A glutamate stands out among the largely hydrophobic residues at this site on the target, a cyanophage baseplate Pam3 plug gp18 domain-containing protein from Enterobacterales. The binder was a 113-residue nanobody.

Target: MIVINLADHNDFITEVLLDGQVYFLHFGWNSEWRQWEMGIENTRNERIIAGVPVNPFTDILGAYRRLAIPQGAFIVLLENGDTLGRQSFVTGLASLIYLTAEELDNANGNLVQALLRD

Starting nanobody: QVQLVESGGGLVQPGRSLRLSCAASGYTGSPFLMAWYRQAPGKQRELVASILRIGLASYADSVKGRFTISRDNGKNTVYLQMNSLKPEDTAVYYCNVRQRAYWGQGTQVTVSS

Predicted complex (target, then binder):
């Protein structure tokens, strides 16, 4: 798995190497809906996905795997039942991880469910 | 109050092994993510290894094949087995729970002849 570092800004882009390919992850705090939103851009400056709500303990981009995105799982871990707020990543109450496509394949697709049950 | 206590550091010759331990006290339940970081003088703190509560681990490229992270969820303890130590591994090693939330005071590892 990969632990993804997030910036202390309302809007930012972070470069990540996922499953051997470089992507640009876009994060934005939507103050109207009080939620983080995620998008992903390839190295050809194509915005593949934009504005996906970030919910803790879910496979954030799972519904979009038909697109040319990383085939692993993006998951936000949130401690002790707290809600995911504007400051949750900065304070360390939330962590963003990426489970690689290889890790998901090796677990026969049960890895995300096992993580969430625990 | 959560407290993290690292132990197991020391001075060793190149090629030898050390095992670091970090016990988390005051923490309710098992942390989802535990990690080891290190910081050499004049350098930024870097991630060495991390482990999920379910046992999935990941390593920095510089330590793959030499270091092994493990955890005992019943004791809220994370371990770092460091084999084939090199002078470049000289650093203060920090235990971490939840990336930025909780850190220990660190344990010194010095690898020199």
């Amino acid at each position: 798995m990969i632990v993804i570092n997030l910036a202390d800004h309302n809007d930012f882009i972070t470069e990540v190497l996922l499953d051997g390919q470089v992507y640009f992850l876009h994060f934005g705090w939507n103050s109207e809906w009080r939620q983080w939103e995620m998008g992903i851009e390839n190295t050809r400056n194509e915005r593949i996905i934009a504005g996906v709500p970030v919910n803790p303990f879910t496979d954030i981009l799972g519904a979009y795997r038909r697109l040319a995105i990383p085939q692993g799982a993006f998951i936000v871990l949130l401690e002790n039942g707290d809600t995911l707020g504007r400051q949750s990543f900065v304070t360390g109450l939330a962590s963003l991880i990426y489970l690689t496509a290889e890790e998901l394949d090796n677990a026969n697709g049960n890895l995300v469910q096992a993580l969430l049950r625990d | 109050q959560v407290q993290l206590v690292e132990s197991g550091g020391g001075l060793v010759q190149p090629g030898r092994s050390l095992r670091l331990s970090c016990a988390a006290s005051g923490y309710t339940g098992s942390p989802f993510l535990m990690a080891w970081y290190r910081q050499a003088p004049g350098k930024q703190r870097e991630l060495v290894a991390s482990i999920l509560r379910i046992g999935l681990a990941s390593y920095a490229d510089s330590v793959k094949g030499r270091f092994t992270i493990s955890r005992d969820n019943g004791k809220n303890t994370v371990y770092l087995q460091m084999n084939s130590l090199k002078p470049e591994d000289t650093a203060v090693y920090y235990c971490n729970v939840r990336q930025r939330a909780y850190w220990g005071q660190g344990t010194q590892v010095t690898v020199s002849s």

Numbering runs sequentially along each chain rather than by an antibody scheme. All structures and changes in binding described here were predicted, not measured.

## L33F

L33, in CDR1 of the starting nanobody, rested against target V3. With L33F included, the binder was predicted to underperform the starting design, which remained the current lead. The mutant could not be placed reliably on the target, so its contacts offered no explanation.

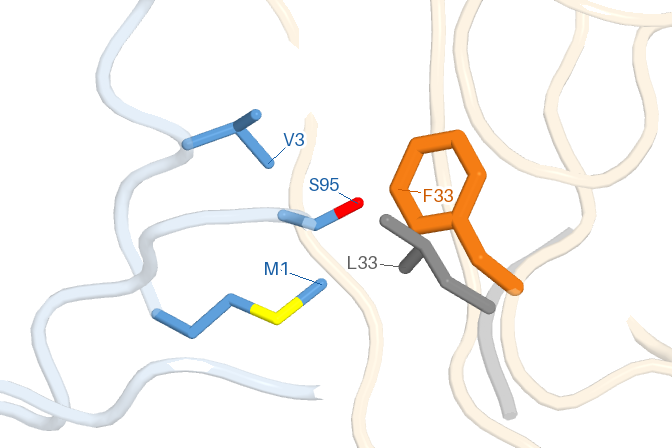
L33F near target M1, V3 and S95, with the old side chain gray, the new one orange and target residues blue. In every panel, a dashed line is a polar contact in that particular model; a bond that most other predictions lack is treated as absent in the text.

## R100P

R100 in CDR3 hydrogen-bonded to the backbone of target L6. The R100P swap sharply reduced predicted affinity and was dropped. No dependable binding geometry emerged, but proline cannot donate that hydrogen bond and may also have distorted the loop.

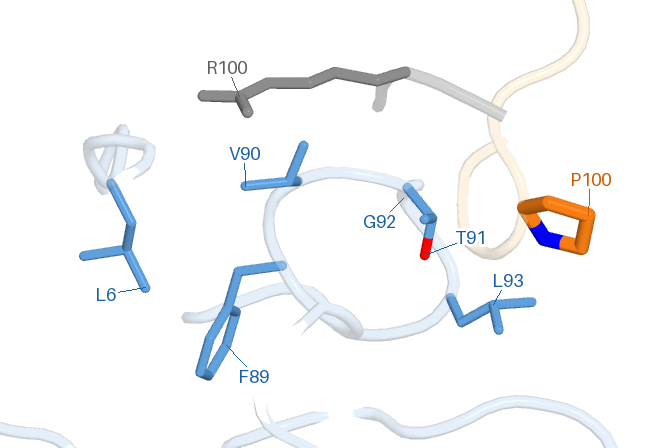
R100P laid onto the earlier design's pose, near target L6 and F89 to L93.

## F32R

F32 in CDR1 lay against target F57, L77 and E79. As for F32R, it gave tighter modelled binding and became the current lead.

The arginine still touched target F57 and E79. It added a hydrogen bond to the target's L78 backbone and a salt bridge with D118, while its own backbone bonded to E79. Binder A101 lost contact with target G92. A long side chain with a charged tip probably suited this mix of hydrophobic surface and polar partners.

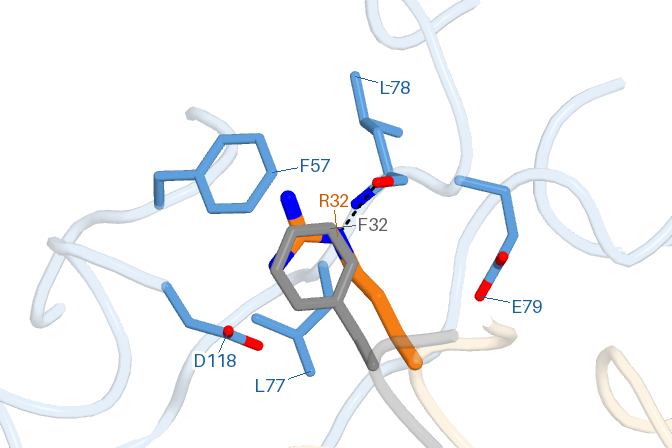
F32R among target F57, L77, L78, E79 and D118.

## I54H

I54 in CDR2 contacted L115 and D118 at the target's C-terminal end. As long as it carried I54H, the binder was expected to trail the current lead, so isoleucine stayed.

Histidine reached the same residues. Binder R53 gained a hydrogen bond to the target's D118 backbone, and binder L56 lost target E103. The more polar ring may have been a poorer partner for the target's leucine.

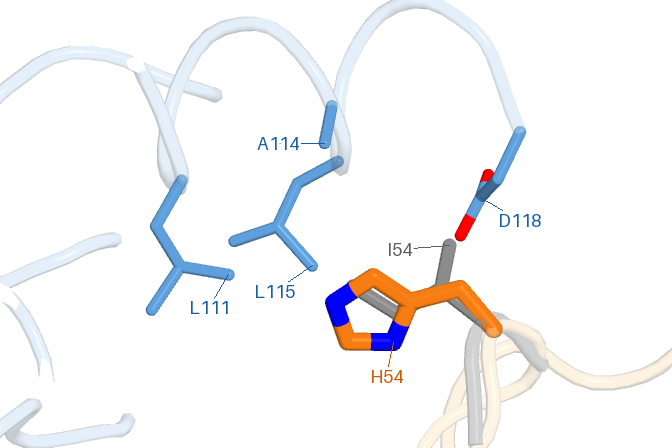
I54H beside target L111, A114, L115 and D118.

## S58D

S58 in CDR2 touched target M1 and hydrogen-bonded to its backbone. The S58D swap greatly lowered computed affinity and was discarded.

Aspartate kept the contact without the hydrogen bond, while binder Y27 gained packing against target E79. Losing the bond was the likely cost, since a carboxylate cannot replace a hydroxyl as a donor.

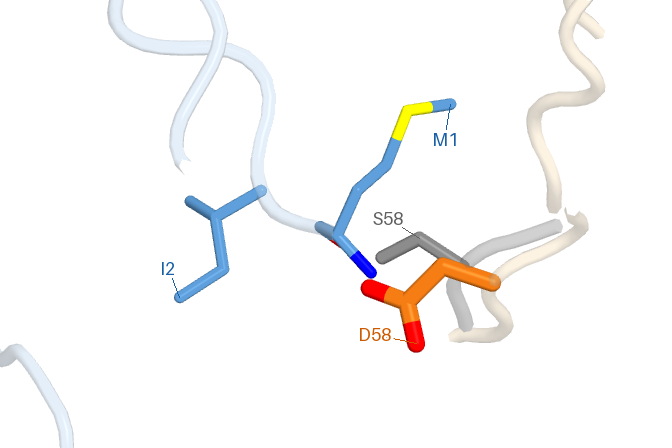
S58D beside target M1 and I2.

## S30Q

S30 in CDR1 only grazed target E79. In the case of S30Q, predicted binding was about the same as the current lead's, and serine stayed. Glutamine found no lasting partner, though binder R100 gained a hydrogen bond to target N5. The position seemed to contribute little.

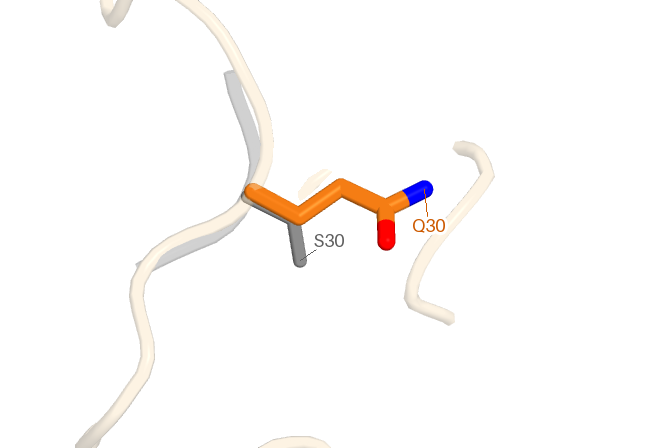
S30Q, with no target residue close enough to be drawn.

## S50R

S50 in CDR2 lay just within reach of target M1 and V3. With S50R in place, the binder was predicted to track the current lead closely, and the swap was not kept.

Arginine settled against target V3 as binder L33 lost that contact. Binder R32 gave up target F57 and its bond to L78 for a bond to the L115 backbone. These gains and losses may have cancelled out.

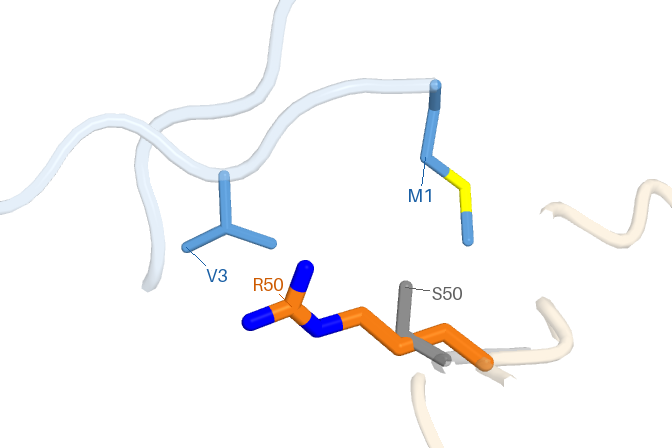
S50R beside target M1 and V3.

## R98G

R98 in CDR3 pressed against target E79, G92 and L93 and hydrogen-bonded to the backbones of T91 and G92. The R98G swap enhanced predicted affinity and joined F32R in the current lead.

Glycine itself only brushed the target. However, binder Y27 gained a hydrogen bond to the backbone of target E79, the backbone of binder L33 bonded to the same glutamate, and binder Q99 paired backbone to backbone with target G92. Removing the bulky arginine probably let both loops seat more closely.

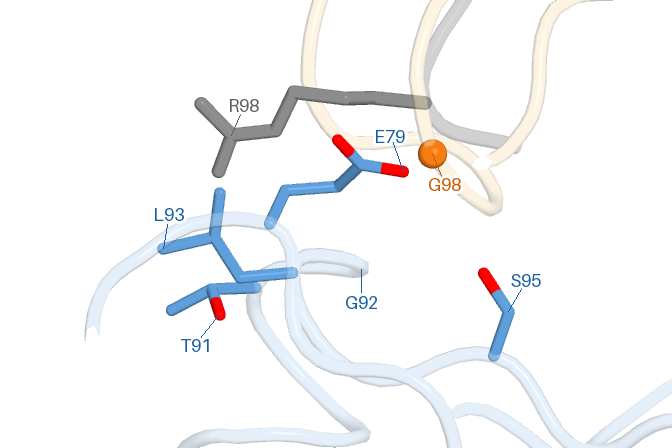
R98G near target E79, T91, G92, L93 and S95.

## S58D alongside G98

In the current lead, binder S58 now touched target M1 without a hydrogen bond. As for S58D in this setting, modelled binding was about unchanged, and serine was retained.

Aspartate again contacted target M1. Unlike before, it had no hydrogen bond to remove, which could explain why the same swap fared differently.

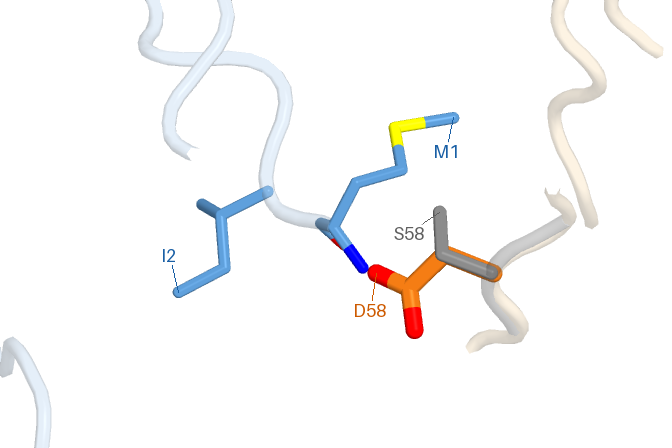
S58D in the G98 binder, beside target M1 and I2.

## L52V

L52 in CDR2 sat against target M1, I97 and L115. With L52V included, the binder was predicted to outbind the current lead, and it took over that role.

Valine kept target M1 and L115 but no longer reached I97. Binder I54 gained target A114, while binder L56 lost target E103. The shorter side chain may have let CDR2 settle against the target's C-terminal helix.

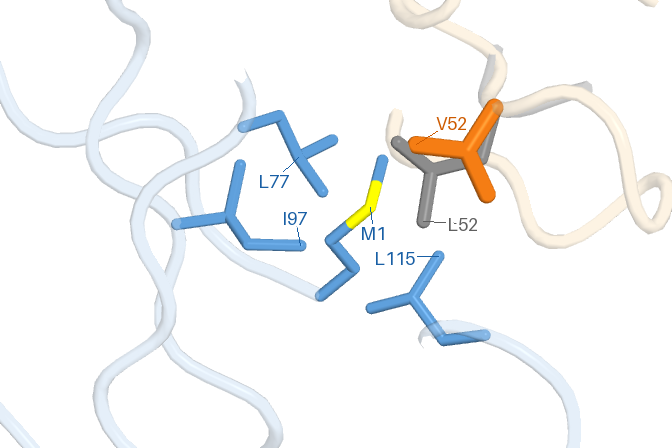
L52V among target M1, L77, I97 and L115.

## A101W

A101 in CDR3 nestled against target G92 and L93. The A101W swap reduced computed affinity and was rejected.

Tryptophan met target T91 instead, and binder G98 and R100 formed backbone bonds with target L93 and T91, respectively. Meanwhile binder Y27 lost its packing on target E79 and its bond to that backbone, and binder L33 lost target V3. Accommodating the ring apparently shifted CDR3 at the expense of CDR1.

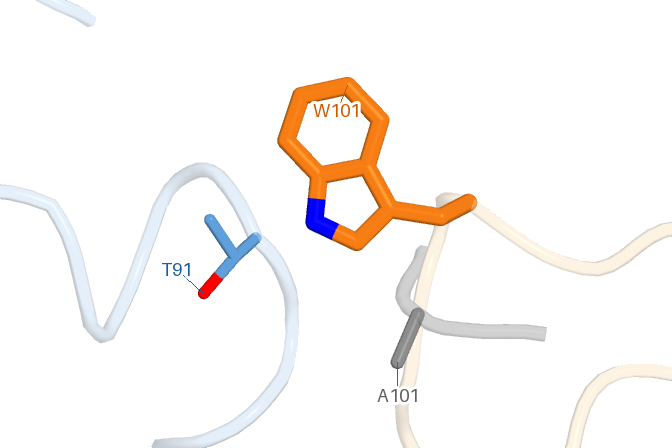
A101W beside target T91, with the old binder laid onto the new pose.

## A101Q

Glutamine next replaced the same alanine, which lay on target G92 and L93. For A101Q, predicted binding was far looser, so alanine stayed.

Glutamine made only glancing contacts. Binder Q99 gained a hydrogen bond to target S95, but binder Y27 again loosened its hold on target E79, and binder R32 lost target L77. A longer, polar side chain probably could not reproduce the methyl group's close fit.

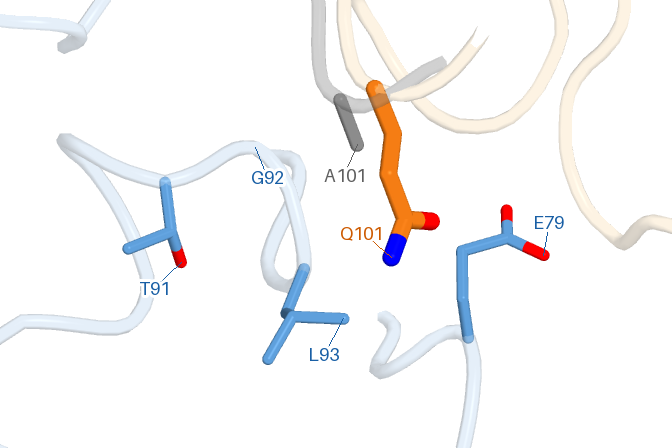
A101Q near target E79, T91, G92 and L93.

## L33Y

L33 in CDR1 touched target V3 and bonded through its backbone to target E79. As long as L33Y was present, the binder was expected to underperform the current lead, and leucine was kept.

Tyrosine preserved both interactions and added target S95, while binder L56 lost target L111. These contacts did not clearly explain the decline, though together with L33F it suggested that aromatic rings fit poorly here.

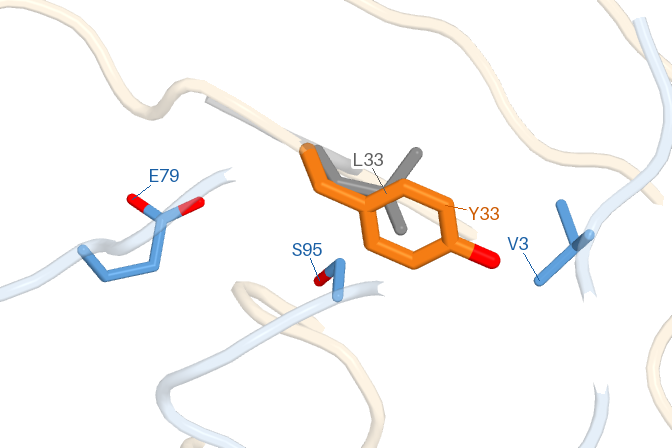
L33Y near target V3, E79 and S95.

## A101V

This mutant put a branched side chain where binder A101 met target G92 and L93. The A101V swap strongly reduced predicted affinity and was set aside.

Valine contacted target T91 and G92, while binder Q99 lost target V3 and L6 and its backbone bond to S95. Even modest added bulk seemed to disturb the loop. Size alone did not set the penalty, since tryptophan had cost less.

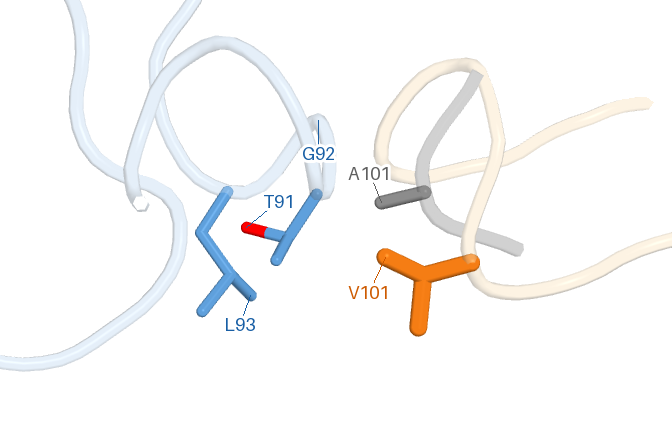
A101V beside target T91, G92 and L93.

## Q99L

Q99 in CDR3 lay against target V3, L6 and S95. Its side chain hydrogen-bonded to the target backbone at I4 and L96, and its own backbone bonded to G92 and S95. As for Q99L, modelled binding was much looser, and the current lead stood.

Leucine lay instead against target L77, L78, L93 and A94. Binder R100 gained target G92, but binder Y27 and R32 lost hydrogen bonds to target E79. The glutamine amide had probably anchored the loop in a way no hydrocarbon could.

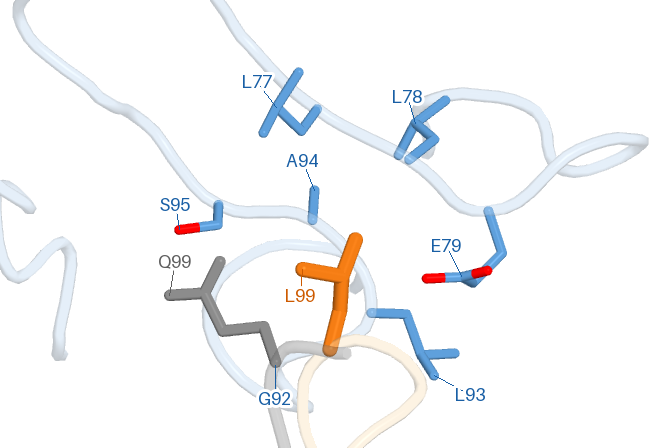
Q99L near target L77 to E79 and G92 to S95, with the old binder laid onto the new pose.

## P31D

P31 in CDR1 made only faint contact with target E79. With P31D included, the binder was predicted to fall far behind the current lead, so proline stayed.

Aspartate also just skimmed that glutamate. Binder I54 gained target L111, but binder R53 lost target D118, and binder Q99 lost target V3 and L6. Charge repulsion or the loss of proline's rigidity could have been responsible, though the local contacts did not settle this.

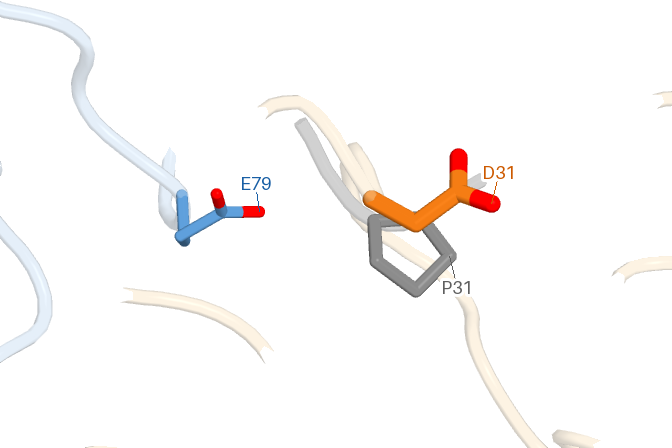
P31D near target E79.

## What the predictions favored

The best design combined F32R, L52V and R98G. It was predicted to bind far better than the starting nanobody, with a confidently modelled interface.

Final nanobody: QVQLVESGGGLVQPGRSLRLSCAASGYTGSPRLMAWYRQAPGKQRELVASIVRIGLASYADSVKGRFTISRDNGKNTVYLQMNSLKPEDTAVYYCNVGQRAYWGQGTQVTVSS

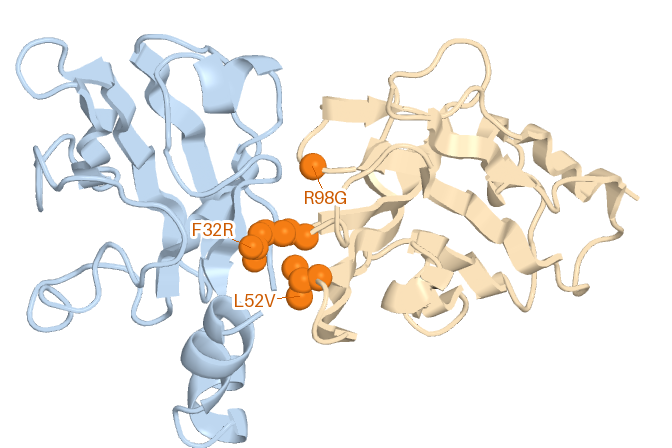
The final complex, with the target pale blue, the binder pale orange and the swaps F32R, L52V and R98G as orange spheres.

The predictions favored surrounding target E79 with hydrogen bonds from binder Y27 and the backbone of positions 32 and 33. Arginine suited position 32, where it could both cover hydrophobic surface and reach target L78 and D118. In CDR3, they favored glutamine at 99 to bond with the target backbone, with glycine at 98 and alanine at 101 apparently allowing a close approach. In CDR2, aliphatic valine at 52 and isoleucine at 54 suited the patch around target M1, A114 and L115.

The swaps to avoid, by these predictions, were aromatics at binder position 33, aspartate at 31, histidine at 54, leucine at 99, proline at 100 and larger side chains at 101. Aspartate at 58 was costly only when it replaced a hydrogen-bonded serine, and the swaps tried at 30 and 50 brought no predicted gain.